Designing a nanobody against a Trm112 family protein

How does a binder grip a site where greasy side chains lie among charges? The target, a Trm112 family protein from Gammaproteobacteria, offers leucine, isoleucine, valine and proline on helices and loops, interspersed with arginine and glutamate. Covering nonpolar surface is generally favorable, but burying a polar group without a partner is costly.

Target sequence: MDPRLLEILCCPITRRPLQELKSEVLDRVNKAIASGKVRNHGGAEIHESLAGALVTTDGDLVYPVRDGVPVLLEEECIHWAAFND

Starting nanobody sequence: QVQLQESGGGLVEAGGSLRLSCLGSGLFSSLNAVGWFRQAPGKEREFVASIQSYDGGTNYADSVKGRFTISRDNAKNTVYLQMSSLKPEDTAVYYCAGAESLYSLVWGQGTQVTVSS

Predicted starting complex, target first:
């Protein structure tokens, strides 16, 4: 991935840079999705595993990537740090 | 396929203003975001500003906040960079870039901005 691509994308909530969610963390997010315990910011239950994601640099706000396209909408993000705790 | 063409560069005195345009062709409306980068001689290309397609949200490098404004005109397939209070350190080639996907970044050819003291 070209790092300058990530520089022109930003978090719709914080307006801060995003990074690619590492595969280890993505696997943990997908395990949580499979257990049926994940809701996005808009309140919808997440049932489908993620092929990829972007995350804020603090690791908290996770945005799904669908068919190579990031879903950068406030209601679609997962509050991962709070969920994990 | 998207192609980007910058225009509007030139020579301007410090404290002056200049507006850059990034004209898109093809599937310009399908880009996730459009941004401006700049490259001064002997330096790496650096981020300047971006505008998101979904909500029109903008982001700026700290060095240009308050002086530069990025905007988009969907009817003209154009993204603008309005530059004000220009400084000699703003001298660079300015490039437009578009995010087609997480794996595809499209670049324009660049337009020169020179700020004289």
């Amino acid at each position: 991935m070209d790092p300058r691509l990530l520089e022109i994308l930003c978090c719709p909530i914080t307006r801060r840079p995003l990074q690619e969610l590492k595969s280890e963390v993505l696997d943990r997010v997908n395990k949580a999705i499979a257990s049926g315990k994940v809701r996005n910011h808009g309140g919808a239950e997440i049932h489908e595993s993620l092929a990829g994601a972007l995350v804020t640099t603090d690791g908290d706000l996770v945005y799904p990537v669908r068919d190579g396209v990031p879903v950068l909408l406030e209601e679609e993000c997962i509050h991962w740090a709070a969920f994990n705790d | 396929q998207v192609q980007l063409q910058e225009s509007g560069g030139g020579l301007v005195e410090a404290g002056g203003s200049l507006r850059l345009s990034c004209l898109g062709s093809g599937l310009f409306s399908s880009l996730n975001a459009v941004g401006w980068f700049r490259q001064a001689p002997g330096k790496e290309r650096e981020f300047v500003a971006s505008i998101q397609s979904y909500d029109g949200g903008t982001n700026y490098a700290d060095s240009v906040k308050g002086r530069f404004t990025i905007s988009r005109d969907n009817a003209k397939n154009t993204v603008y960079l309005q530059m004000s209070s220009l400084k000699p350190e703003d001298t660079a080639v300015y490039y437009c870039a578009g995010a087609e996907s997480l794996y595809s970044l499209v670049w324009g050819q660049g337009t020169q901005v020179t700020v004289s003291s």

All structures and binding outcomes here are computed predictions, with nothing measured. Numbering runs sequentially along each chain rather than by an antibody scheme. Substitutions are always in the binder, and each design is made from and compared with the template, the best design so far.

1. Ser101, in the binder's CDR3, only grazes the target's Leu5 and Gly68. Would you estimate that p.Ser101Asn strengthens, weakens or preserves binding? It preserves it, by this estimate, and the template stays. Asn101 brushes the same residues and the target's Val69. One small polar side chain for another at the interface's edge probably changes little.

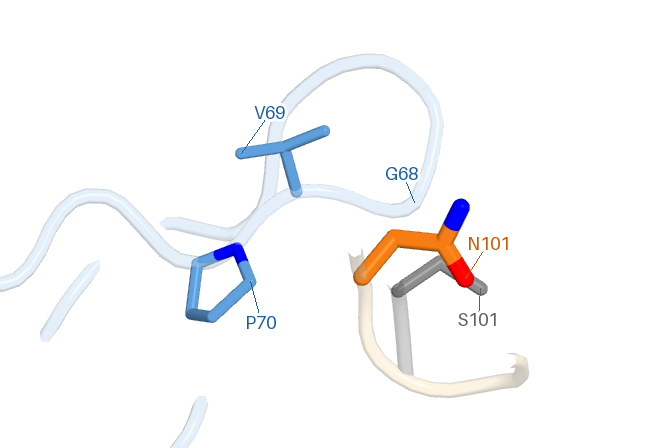
The p.Ser101Asn substitution near the target's Gly68, Val69 and Pro70, with the old side chain gray, the new one orange and target residues blue. The close-ups each come from a single predicted structure, whose polar contacts are dashed; a bond that most other predictions lack is treated as absent in the text.

2. In CDR3, Ala99 rests on the target's Ile8, while Leu102 meets its Met1, Leu54, Val65 and Pro70 and makes a backbone hydrogen bond with its Gly68. What happens to affinity with p.Ala99His + p.Leu102Ile? Predicted affinity rises, and this becomes the template. His99 hydrogen-bonds to the target's Leu5 backbone and lies against Leu5, Ile8, Leu9 and Pro70. Ile102 keeps the backbone bond and trades the target's Leu54 for packing against Gly68. Histidine plausibly fills space that alanine leaves empty, though neither substitution is tested alone.

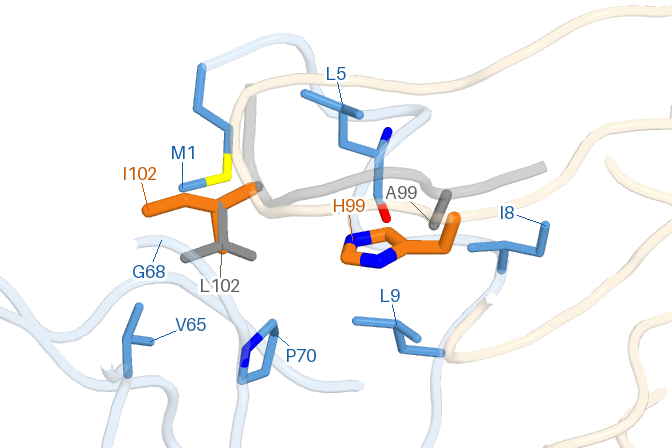
The p.Ala99His + p.Leu102Ile substitutions among the target's Met1, Leu5, Ile8, Leu9, Val65, Gly68 and Pro70.

3. Gln52, in CDR2, hydrogen-bonds to the target's Ile8 backbone and contacts its Leu9 and Cys10. Is binding better after p.Gln52Leu, or not? Better, the prediction says, and leucine is carried forward. Leu52 loses the bond and touches the target only lightly, but the binder's Phe47 now meets the target's Ile8, and its Tyr54 meets Leu72. A nonpolar side chain may suit this greasy patch and help its neighbors settle.

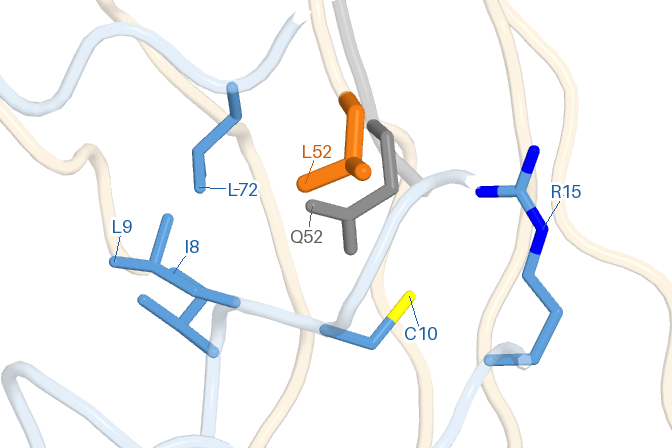
The p.Gln52Leu substitution beside the target's Ile8, Leu9, Cys10, Arg15 and Leu72.

4. The binder's Tyr54 leans on the target's Leu72, Gly57 skims its Arg15, and Leu105 covers its Arg4, Leu5 and Ile8. True or false: p.Tyr54Phe + p.Gly57Asp + p.Leu105Tyr would boost affinity. False; predicted affinity drops sharply, and the template stays. No reliable binding geometry emerges. Tyrosine may be too bulky against the target's first helix, but any of the three could be responsible.

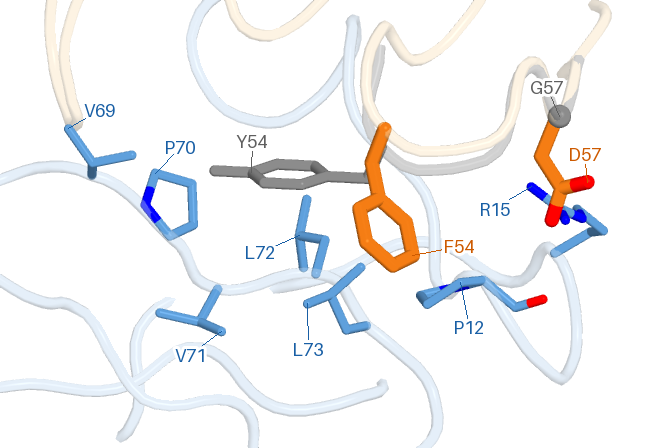
The p.Tyr54Phe and p.Gly57Asp substitutions laid onto the template's pose, near the target's Pro12, Arg15, Leu72 and Leu73.

5. The binder's Asp55 forms a salt bridge with the target's Arg15, while Ser101 and Ser104 both brush its Leu5. Does p.Asp55Met + p.Ser101Asn + p.Ser104Gln strengthen, weaken or preserve binding? It strengthens it, by this estimate, and all three enter the template. Met55 finds no lasting partner, and Asn101 and Gln104 remain peripheral. The binder's Leu52 gains the target's Pro12, while Tyr54 loses Leu72. The salt bridge appears dispensable, but these contacts do not explain the gain.

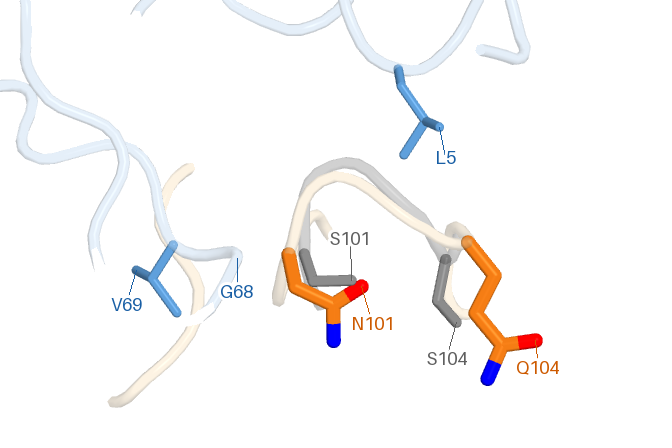
The p.Ser101Asn and p.Ser104Gln substitutions near the target's Leu5, Gly68 and Val69.

6. The binder's Gly35 just reaches the target's Ile8, and Ser50 both presses against that residue and hydrogen-bonds to its backbone. What happens to affinity with p.Gly35Asp + p.Ser50Ala? It is predicted to fall steeply, so both are discarded. The complex cannot be modelled with confidence. Alanine lacks the bonding hydroxyl, and aspartate adds bulk and charge beside a nonpolar side chain; either could hurt.

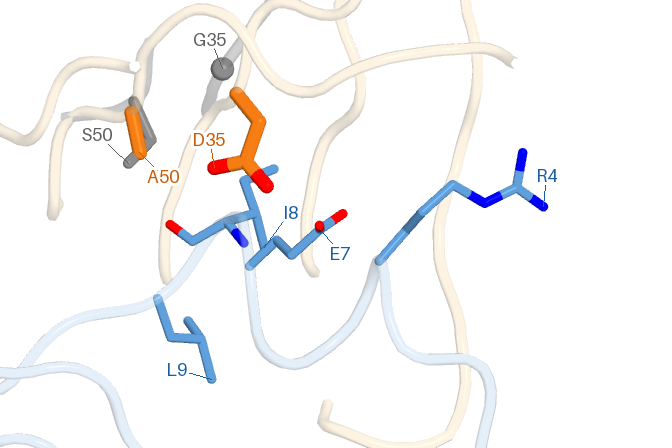
The p.Gly35Asp + p.Ser50Ala substitutions laid onto the template's pose, with the target's Arg4, Glu7, Ile8 and Leu9.

7. The binder's Ser50 and Leu105 both contact the target's Ile8, the serine bonding to its backbone and the leucine also covering Arg4 and Leu5. Is binding better after p.Ser50His + p.Leu105Tyr? No, it is predicted to be much worse, and the template stands. The binder finds no dependable placement. Two larger rings may crowd the target's helix, though their effects cannot be separated.

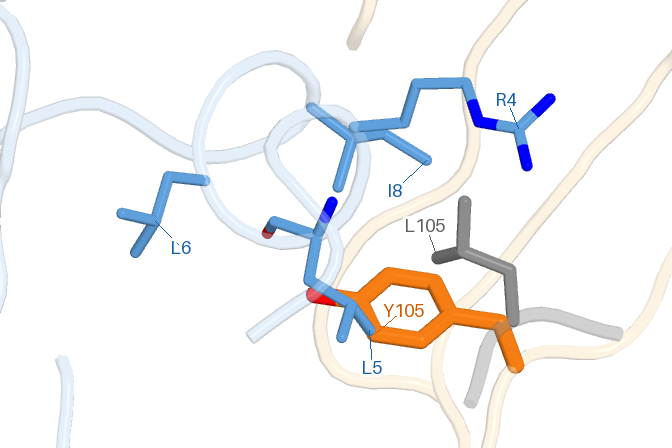
The p.Leu105Tyr substitution laid onto the template's pose, beside the target's Arg4, Leu5, Leu6 and Ile8.

8. In the template's model, the binder's Tyr54 lies against the target's Leu73 and hydrogen-bonds to its Glu75. True or false: p.Tyr54Glu would raise affinity. False; computed affinity goes far down, and tyrosine stays. Glu54 still meets the target's Leu73, but the hydrogen bond is gone. Its negative charge is probably repelled by the target's Glu74 and Glu75.

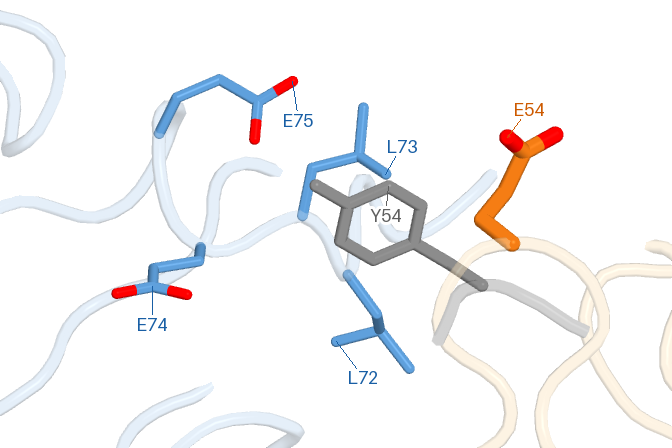
The p.Tyr54Glu substitution beside the target's Leu72, Leu73, Glu74 and Glu75.

9. Leu105, in CDR3, sits against the target's Arg4, Leu5 and Ile8. What is your estimate for p.Leu105Asp: stronger, weaker or unchanged binding? Far weaker, by this prediction, so leucine stays. No trustworthy complex results. Although aspartate might pair with the target's Arg4, that apparently cannot repay losing nonpolar cover and placing a charge against Leu5 and Ile8.

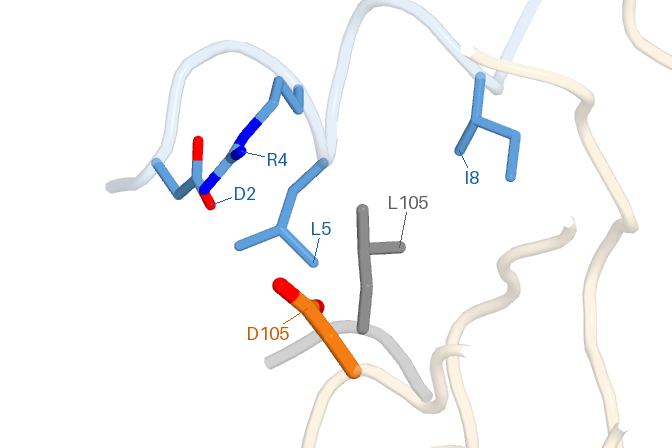
The p.Leu105Asp substitution laid onto the template's pose, near the target's Asp2, Arg4, Leu5 and Ile8.

10. The binder's Thr58 lightly touches the target's Cys10 and Arg15, and Asn101 grazes its Leu5, Gly68 and Val69. What happens to affinity with p.Thr58Asp + p.Asn101Val? Modelled affinity falls heavily, and neither is kept. The binder's position becomes uncertain, despite an acid being introduced near the target's arginine. The faint original contacts do not explain so large a loss.

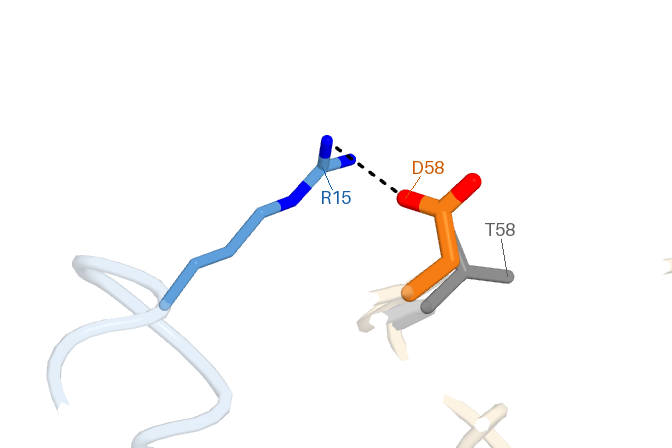
The p.Thr58Asp substitution with the target's Arg15.

11. Asn32, in CDR1, makes glancing contact with the target's Leu9, Val69 and Pro70. Is binding better after p.Asn32Val, or not? Better, yes, as predicted here, and this is the new template. Val32 nestles against the target's Leu72, although the binder's Leu52 loses Leu9. These neighbors are all nonpolar, so valine likely suits them better than an amide that must shed water.

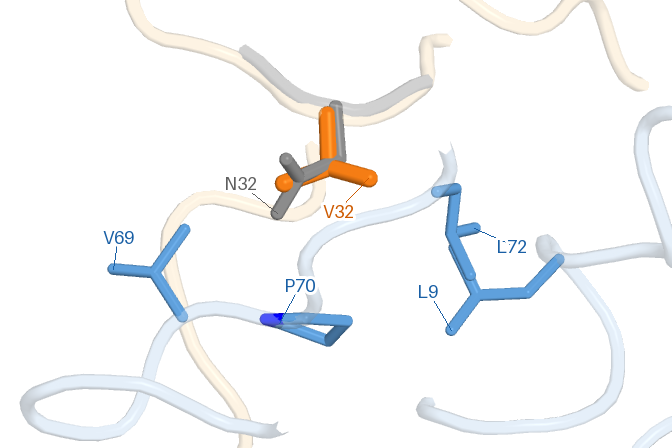
The p.Asn32Val substitution among the target's Leu9, Val69, Pro70 and Leu72.

12. The binder's Tyr54 rests on the target's Leu73, and Glu100 skims its Val69. True or false: p.Tyr54Asn + p.Glu100Lys would boost affinity. True; predicted affinity goes up, and both are carried forward. Asn54 and Lys100 keep those same contacts. The binder's Met55 now reaches the target's Pro12 and Leu73, and Leu52 regains Leu9, while Tyr103 leaves Gly68. A smaller residue at 54 may let CDR2 settle closer, and lysine may suit a target that is acidic overall, but the credit cannot be divided.

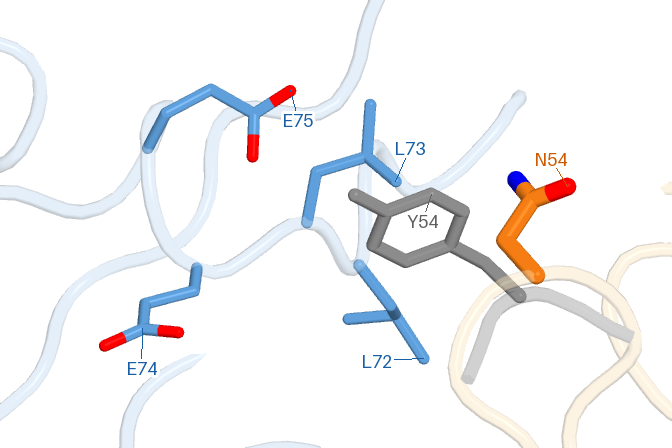
The p.Tyr54Asn substitution beside the target's Leu72, Leu73, Glu74 and Glu75.

13. The binder's Leu52 now lies against the target's Leu9, Cys10 and Pro12, while Gly57 has no persistent contact. Would p.Leu52Asp + p.Gly57Ala strengthen, weaken or preserve binding? It weakens it greatly, by this estimate, and the template is unchanged. The prediction settles on no credible arrangement. A charge in that nonpolar patch is the likelier cause, though alanine could also strain the loop.

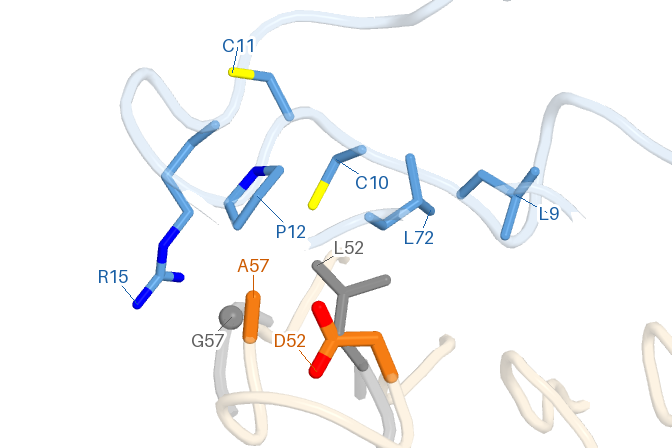
The p.Leu52Asp + p.Gly57Ala substitutions near the target's Leu9, Cys10, Pro12 and Arg15.

14. The binder's Gly35 is just within reach of the target's Ile8, and Thr58 now hydrogen-bonds to its Arg15. What happens to affinity with p.Gly35Ile + p.Thr58Trp? Expected affinity plunges, and both are dropped. No convincing complex is found. Each substitution adds considerable bulk, and tryptophan removes the threonine hydroxyl, so crowding or a lost bond could be responsible.

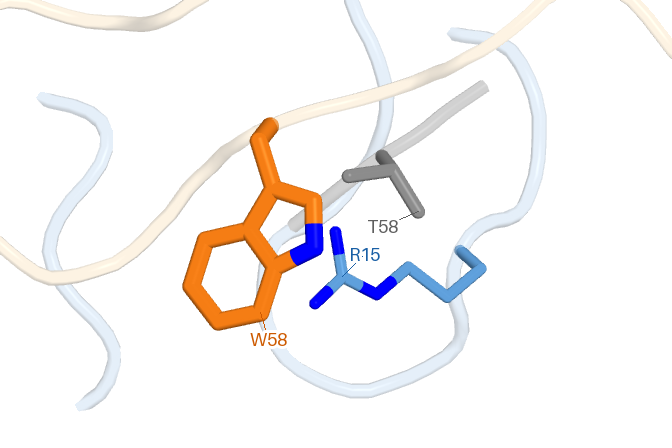
The p.Thr58Trp substitution with the target's Arg15.

15. The binder's Leu52 covers the target's Leu9, Cys10 and Pro12, and Leu105 covers its Arg4, Leu5 and Ile8. Is binding better after p.Leu52Tyr + p.Leu105Asn? No, it is computed to be far worse, and both leucines stay. Tyr52 hydrogen-bonds to the target's Cys10 backbone and meets Leu72, while Asn105 bonds to the Leu5 backbone and packs against Leu5 alone. The binder's Val32, Asn54 and Thr58 lose their holds on the target's Leu72, Leu73 and Arg15, respectively. The new bonds apparently cannot replace the lost packing.

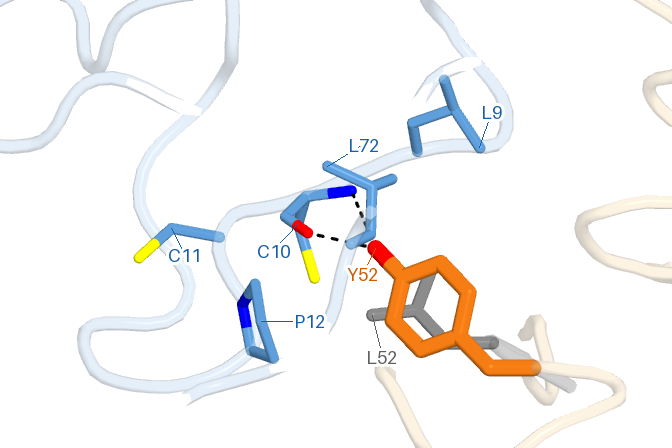
The p.Leu52Tyr substitution near the target's Leu9, Cys10, Cys11, Pro12 and Leu72.

16. The binder's Gly35, with no side chain, only brushes the target's Ile8. True or false: p.Gly35Phe would increase affinity. False; predicted affinity drops a long way, and glycine stays. The binder cannot be placed reliably. There is probably no room here, which would also fit the losses in designs carrying aspartate or isoleucine at this position.

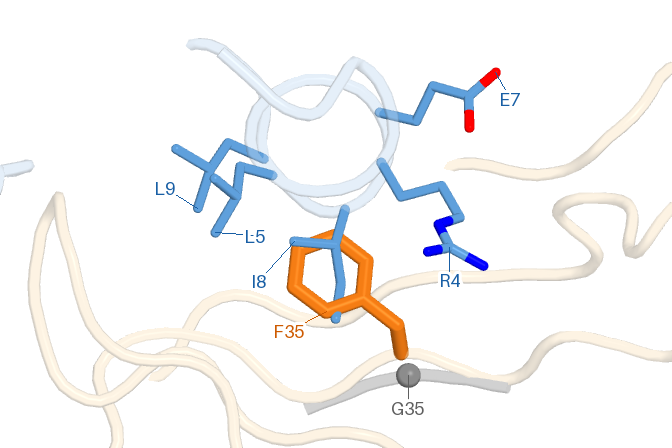
The p.Gly35Phe substitution laid onto the template's pose, with the target's Arg4, Leu5, Glu7, Ile8 and Leu9.

17. The binder's Gly57 has no stable partner, and Gln104 grazes the target's Leu5. Would you expect p.Gly57Ser + p.Gln104Tyr to strengthen, weaken or preserve binding? It roughly preserves it, by this estimate, so the template stays. Ser57 touches the target's Pro12 and hydrogen-bonds to its backbone, while Tyr104 remains peripheral. The binder's Leu52 and Tyr103 gain the target's Leu72 and Gly68, but Ala33 loses Ile8. These gains and losses may simply cancel.

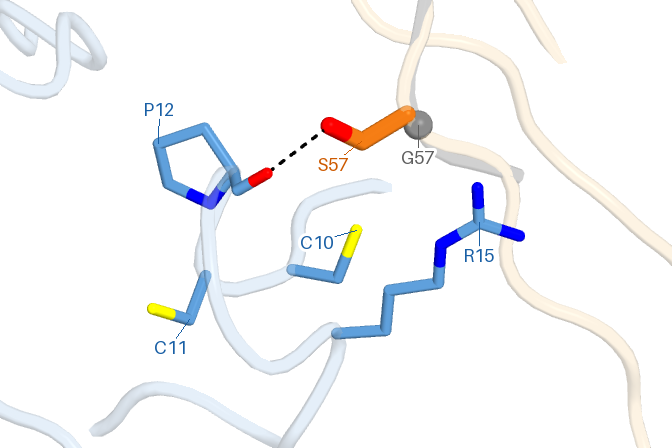
The p.Gly57Ser substitution near the target's Cys10, Cys11, Pro12 and Arg15.

Design 12 is the best overall, with a confidently modelled interface and much stronger predicted binding than the starting nanobody.

Final sequence: QVQLQESGGGLVEAGGSLRLSCLGSGLFSSLVAVGWFRQAPGKEREFVASILSNMGGTNYADSVKGRFTISRDNAKNTVYLQMSSLKPEDTAVYYCAGHKNIYQLVWGQGTQVTVSS

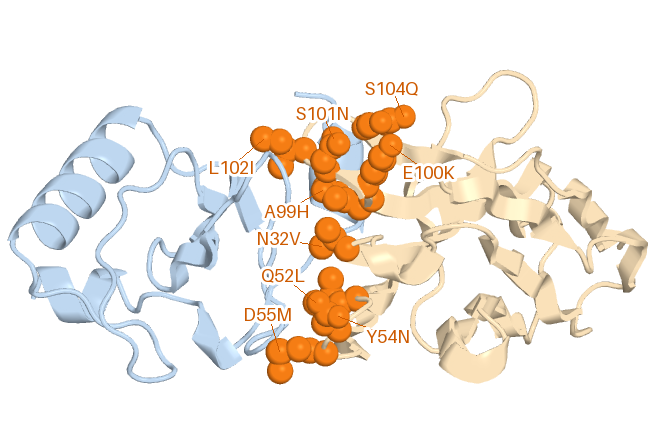
The final complex, with the target pale blue, the binder pale orange and side chains that differ from the start as orange spheres.

What does this target want? The predictions favor close, mostly nonpolar cover of its first helix, especially Ile8. The binder's Ala33, Phe37, Phe47, Ser50, His99 and Leu105 surround that residue, with Trp107 against the neighboring Arg4. Polar groups there have backbone partners: the binder's small Ser50 bonds to the target's Ile8, and His99 to its Leu5. Alongside, the aliphatic Ile102 covers the target's Met1, Val65 and Pro70 and pairs backbones with Gly68.

Across the target's Leu9, Cys10, Pro12, Leu72 and Leu73, the predictions favor aliphatic side chains at binder positions 32 and 52. They accept methionine at 55 and neutral asparagine at 54, with Thr58 bonding to the target's Arg15. Binder positions 57, 101 and 104 tolerate some change.

The clearest things to avoid, by these predictions, are bulk at binder position 35 and negative charge at 54 or 105. Aromatic rings at 52 or 105, an acid at 52 and replacements at 50 or 58 are also suspect, though they appear only in combinations. An added hydrogen bond seems a poor trade when it costs nonpolar packing.